Engineer: A phenylalanine sits on a helix of our target, a bacterial DinB-like domain-containing protein, with a leucine beside it and charged residues around it. That is the site for a 75-residue minibinder.

The target sequence: MESTIFRTLKNSIWSQFGASMDMLENAIEACPEQIWQGEKAFSHQAFHTLFFLDYYLTLKPVGFAPPSNFTYSEFGEEPPVEIFSKVEILDYLLFCKSKFEKLLSELNENLAEIRWINESKTMDYSILEILLYNLRHVQHHVGQLNLMLRQQIDDSPRWVYRYGIDPNFNS

The starting binder: MPRPRREVTEEDRRILEERYARLQALLESGELPFEREAAVERTVDYARFALWAIARGRKTIPEAWFEQVRGFNLD

Here is the predicted structure of the unmutated complex.
Amino acid sequence: MESTIFRTLKNSIWSQFGASMDMLENAIEACPEQIWQGEKAFSHQAFHTLFFLDYYLTLKPVGFAPPSNFTYSEFGEEPPVEIFSKVEILDYLLFCKSKFEKLLSELNENLAEIRWINESKTMDYSILEILLYNLRHVQHHVGQLNLMLRQQIDDSPRWVYRYGIDPNFNS
Amino acid sequence: MPRPRREVTEEDRRILEERYARLQALLESGELPFEREAAVERTVDYARFALWAIARGRKTIPEAWFEQVRGFNLD
């Protein structure tokens, strides 16, 4: 039995966290292929965003690694040498969406209070707080990606108000 | 070159469903060695994604993720 306020909290996280992932998806889709292939900054930043989105959605983060088809870890010291394709990056985003949806379906007041602690123990948050932390991090990078698009093609995707609600649905 | 994608067949769907159920049972059994928990949970994530994507009409999925699910050692 969930309290009314906790149910509101879950619905709010679903709506706004999901909206940030939709905005991320829109930015990736809007990036022209020649910019994606020829400017590593956009594709690398998209992967960076997804790597940490996945990491912060992982309830037991010690030993975390990205999906097996990616040979690069953001925890490494080397800059990425691979240019991941747009379809590979979009698959990773959908993977993260499925993780998010599963986590929210299981979220209750007890799970929300469990600790998320990274390997070095420099981060120690409740599951509730790491969800908010993750949302903040995703939205930060969406802003950077949209700025890159405005600078490169004089355009960027429109704001998404709620998860699954596309303001340009008919486009 | 993008990494290979697999065209999903009905047999692939059945394999994913069977493996997903077995992986979840393993995770819930209490018999899983601590050092294997992260790998099992990750493989469950791949299977859930694949089934989720198929249910939404996707025709292809990443080959490497399918092979991870199919080939994961359940012992």

Analyst: That is the target's F95, which the binder's second helix lies against. Every structure and binding outcome here comes from a model, and none is measured. Each mutant is compared with the incumbent, the best design so far. Changes are always in the binder, and the residues they touch are the target's unless stated otherwise.

Engineer: What about R5K, Y46N and R58F? Both arginines form salt bridges with D91, while Y46 rests on P67 and F95 and hydrogen-bonds to the S68 backbone.

Analyst: Computed binding goes down sharply, and the binder has no reliable placement. Losing a ring and an ion pair could both matter, but the changes cannot be separated.

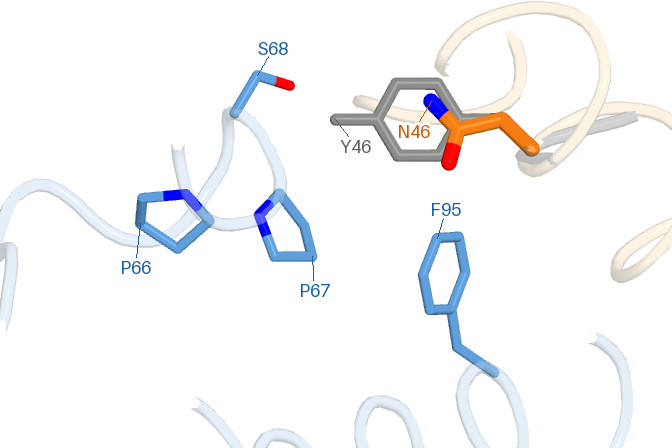
Y46N, overlaid on the incumbent's pose near target P67, S68 and F95, with the old side chain gray, the new one orange and the target blue. Here and below, any dashes link polar atoms that lie close in one sampled model; the text follows the consensus of the predictions, so the two can differ.

Engineer: And R5H, E37L and D45S? R5 pairs with D91, E37 with K60, and D45 with K99 while touching F95.

Analyst: This mutant is expected to be a much weaker binder, with no dependable pose. Each change removes a charge that complements the target, a plausible shared cause.

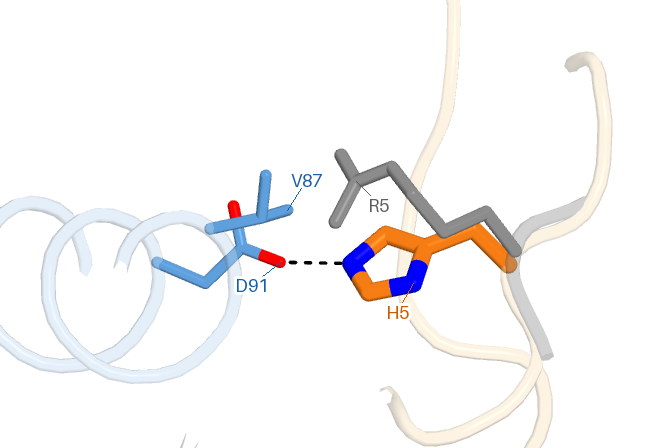
R5H beside target V87 and D91.

Engineer: R48Y? The arginine, on the second helix, lies against K102.

Analyst: It is predicted to improve binding greatly and becomes the incumbent. Y48 covers S98 and K102, and binder F49 also reaches S98, though E41 loses its salt bridge with K60. The ring probably suits the lysine's hydrocarbon stem without setting another positive charge beside it.

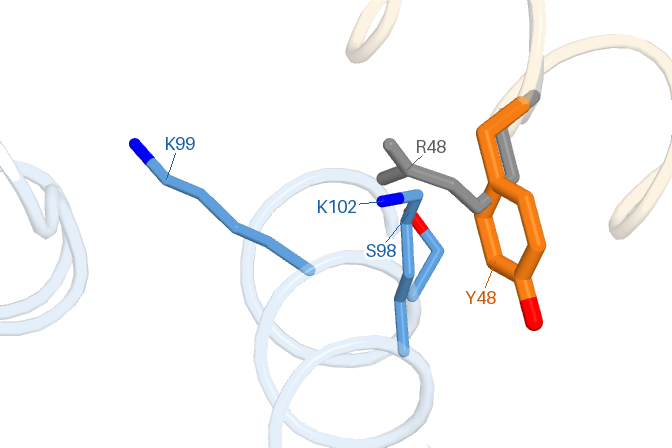
R48Y with target S98, K99 and K102.

Engineer: Y48E, R56N and R58L? Y48 covers S98 and K102, R56 pairs with E101 and D166, and R58 with D91.

Analyst: Together they are predicted to destabilize the complex severely, leaving its arrangement uncertain. Glutamate might complement K102, but apparently cannot offset losing the ring and both arginines.

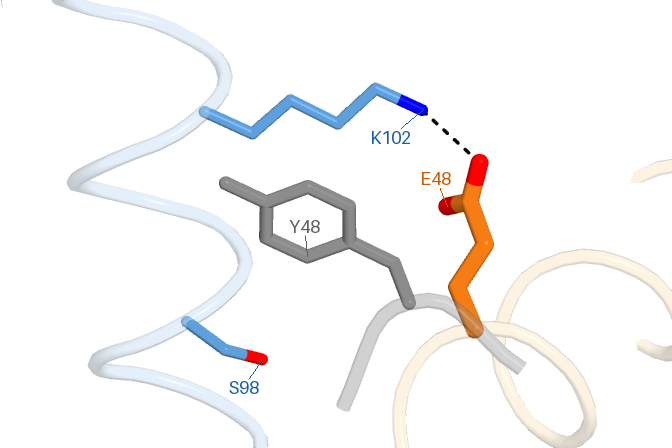
Y48E near target S98 and K102.

Engineer: E37L, R42F and V44L? E37 pairs with K60, and V44 grazes K102. R42 pairs with D54, hydrogen-bonds to the A65 backbone and touches P66 and F95, close to K99.

Analyst: The mutant is predicted to bind far more weakly. F42 finds F64, but neither leucine holds a contact. That hydrophobic gain seems a poor trade for the polar links.

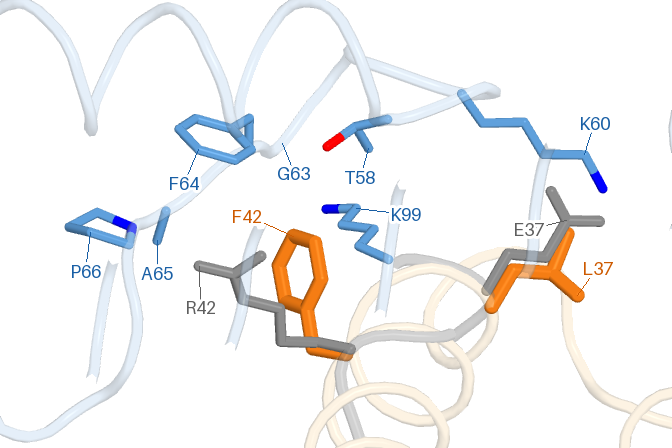
R42F and E37L near target K60, F64, A65 and P66.

Engineer: T43I, Y48R and R58E? T43 has no lasting contact, Y48 sits on S98 and K102, and R58 pairs with D91.

Analyst: Computed binding falls steeply. The binder shifts, R48 sits near K102's like charge, and I43 and E58 hold nothing. Binder R5 also loses its salt bridge with D91. Repulsion near both K102 and D91 may contribute.

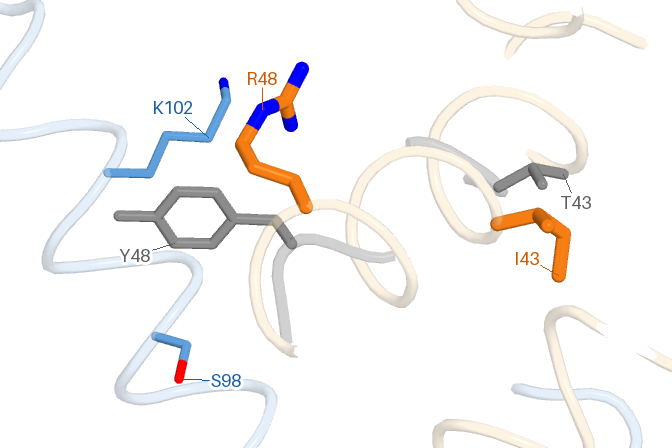
Y48R and T43I with target S98 and K102.

Engineer: Y48F, F49D and Q68M? Y48 covers S98 and K102, F49 lies on L94, F95 and S98, and Q68, on the third helix, has no steady partner.

Analyst: These are predicted to impair binding heavily, and no trustworthy pose emerges. A carboxylate on a hydrophobic patch is the likeliest problem, though nothing here isolates it.

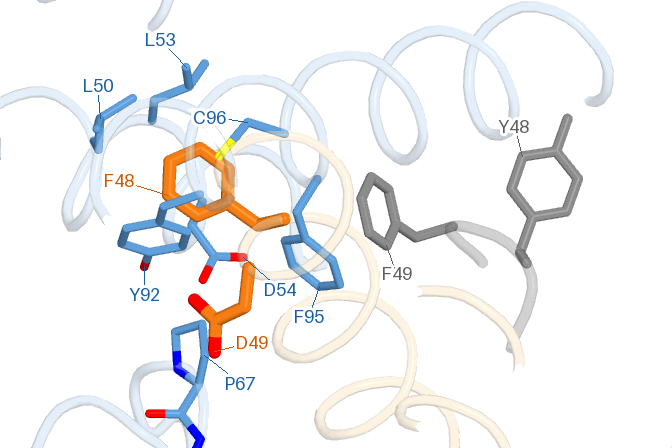
F49D and Y48F overlaid on the incumbent's pose near target P67, Y92 and F95.

Engineer: E41Q, D45E and F49K? E41 brushes K60, D45 meets F95 and K99, and F49 covers L94, F95 and S98.

Analyst: A much weaker binder is expected, its position unresolved. The first two changes are fairly conservative, so I suspect the charge at 49.

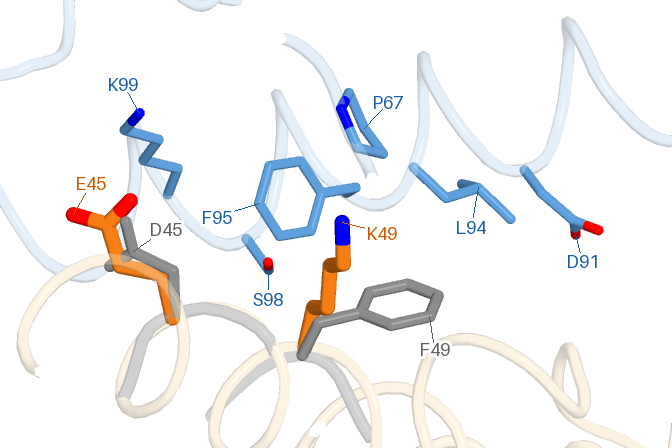
F49K and D45E overlaid on the incumbent's pose near target L94, F95 and K99.

Engineer: Y48R, W65K and G71S? Y48 touches S98 and K102, and G71 has no regular contact. W65 lies against P67, D91, F95 and N69, hydrogen-bonding to the last.

Analyst: The complex is predicted to be strongly destabilized. R48 keeps only K102, and neither K65 nor S71 engages the target. Binder F49 also loses S98. Removing both aromatics probably thins the packing.

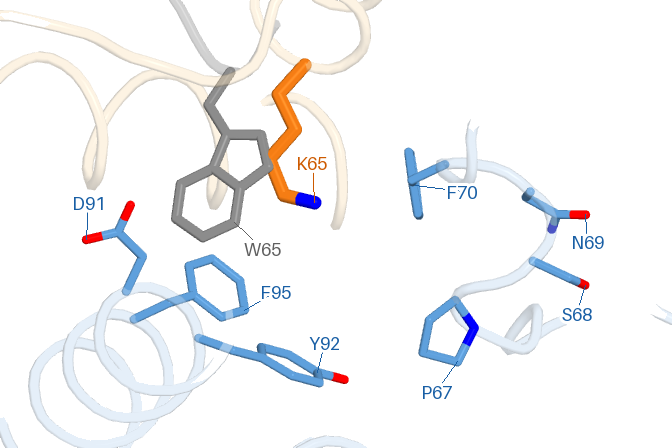
W65K near target P67, N69, D91 and F95.

Engineer: A38L? The alanine just reaches the loop at V62 and G63.

Analyst: Computed binding is essentially unchanged, so A38 stays. The leucine only skims K60, V62 and G63, while binder E41 regains K60. This edge seems to tolerate bulk without rewarding it.

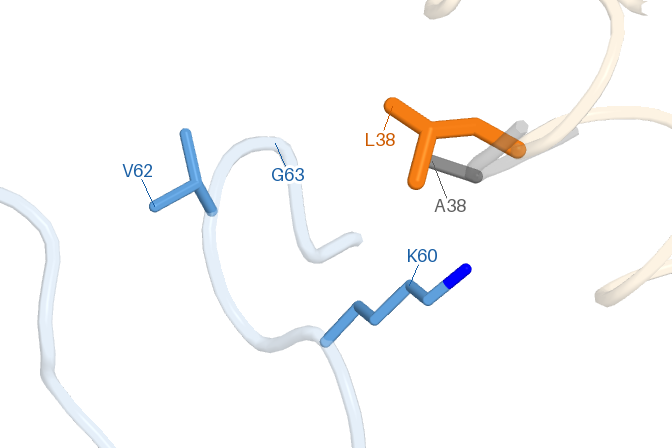
A38L beside target K60, V62 and G63.

Engineer: E37R, Y48R and W65E? E37 pairs with K60, Y48 covers S98 and K102, and W65 spans P67, N69, D91 and F95.

Analyst: The mutant is predicted to bind much more weakly, with no convincing placement. Each new side chain could face a like charge, at K60, K102 and D91 respectively.

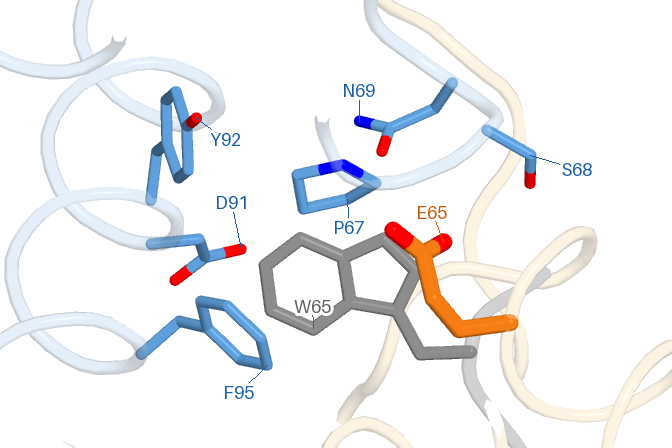
W65E near target P67, N69, D91 and F95.

Engineer: R3E? This loop arginine forms salt bridges with E82 and E88, plus backbone-mediated hydrogen bonds with N69 and E88.

Analyst: Predicted binding stays about level, and R3 is kept. E3 touches N69 and E88 despite the like charge. Perhaps these ion pairs are too solvent-exposed to add much.

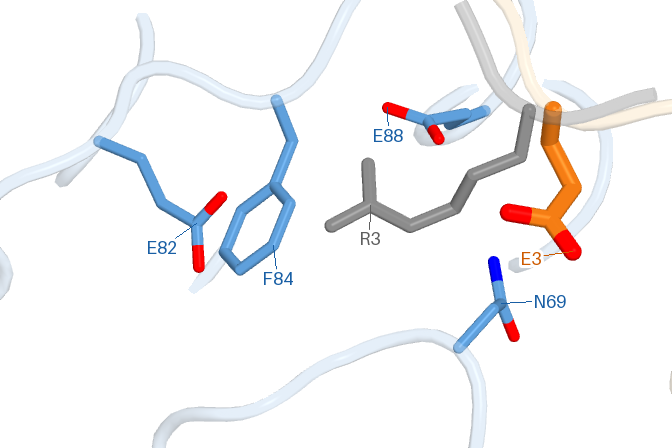
R3E with target N69, E82 and E88.

Engineer: R56I? The arginine, late in the second helix, pairs with E101 and D166.

Analyst: That alone is predicted to impair binding greatly. I56 merely grazes L94, and new contacts from binder E41 to K60 and R58 to L94 do not compensate. Unlike those at 3, these salt bridges appear to matter.

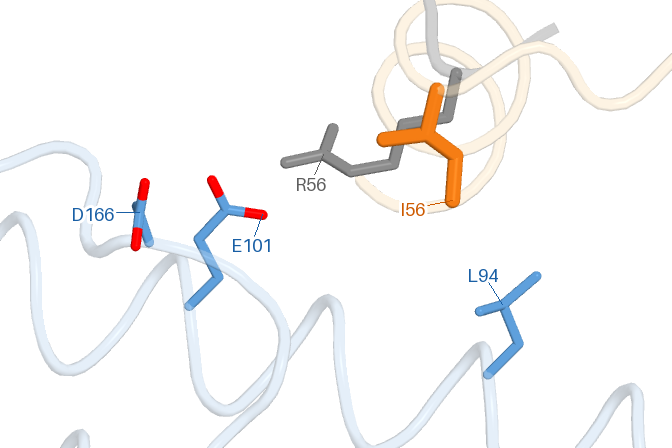
R56I near target L94, E101 and D166.

Engineer: R3N, E41M and F49L? R3 engages N69, E82 and E88, E41 brushes K60, and F49 sits on L94, F95 and S98.

Analyst: Computed binding drops a long way, and the pose is uncertain. Position 3 tolerates charge reversal and E41 hardly touches the target, which points toward F49L.

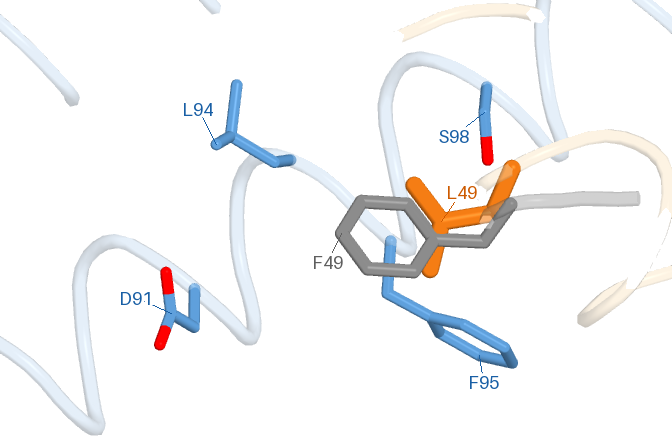
F49L near target D91, L94, F95 and S98.

Engineer: And F49L alone, at that same patch of L94, F95 and S98?

Analyst: It too is expected to be a far weaker binder, without a reliable pose. So hydrophobicity alone seems insufficient, and the ring's broad, flat face is probably what fits.

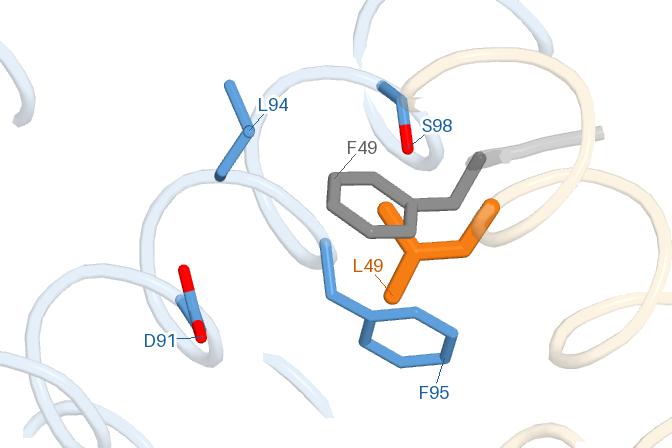
F49L by itself, with target L94, F95 and S98.

Engineer: E41S, A53L and P62Q? E41 brushes K60, A53 has no stable contact, and P62, on a strand, rests against D91.

Analyst: This mutant is predicted to bind more tightly and becomes the incumbent. Q62 hydrogen-bonds to D91, L53 grazes L94, and S41 has no steady partner. Binder Q24 gains a hydrogen bond to K102, while W65 lets go of P67 and N69. Glutamine can donate a hydrogen bond where proline cannot, which may help, but no single change can take the credit.

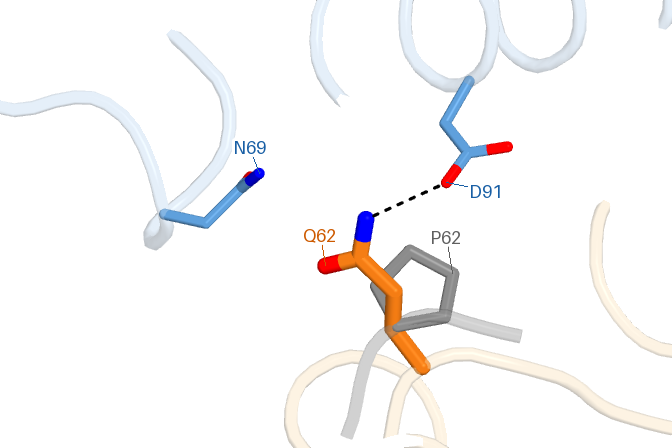
P62Q with target N69 and D91.

Engineer: Which design is best overall?

Analyst: That one, carrying R48Y, E41S, A53L and P62Q. It is predicted to bind far more tightly than the start, with a confidently modelled interface.

Its sequence: MPRPRREVTEEDRRILEERYARLQALLESGELPFEREAAVSRTVDYAYFALWLIARGRKTIQEAWFEQVRGFNLD

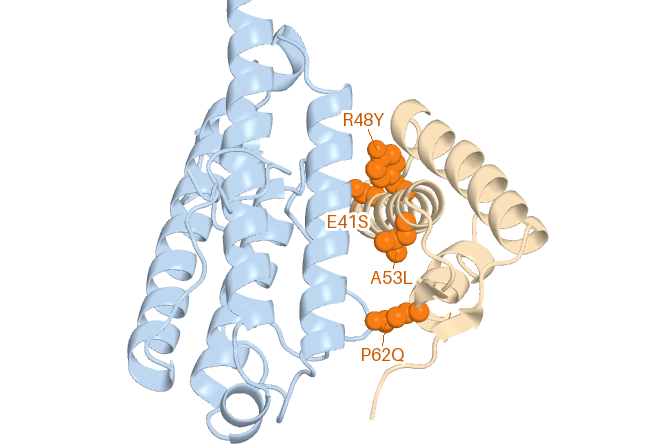
The final complex, with the target pale blue, the binder pale orange and side chains that differ from the start as orange spheres.

Engineer: So what does this target want?

Analyst: The predictions favor aromatics along the binder's second helix. The clearest evidence is for phenylalanine at 49, on the target's L94, F95 and S98, and tyrosine at 48, over S98 and K102. Binder Y46 and W52 extend that surface toward P67 and E101, though neither is tested alone.

Around it, they favor complementary polar groups: acids at 37 and 45 for K60 and K99, and arginine at 5 and glutamine at 62 for D91, all judged only in combinations. Arginine at 56 beats isoleucine, although its salt bridges are not among the final design's modelled contacts. Positions 3 and 38 look tolerant. The predictions disfavor leucine or a charge at 49, arginine beside K102, and combinations that strip away the aromatics or salt bridges around this core.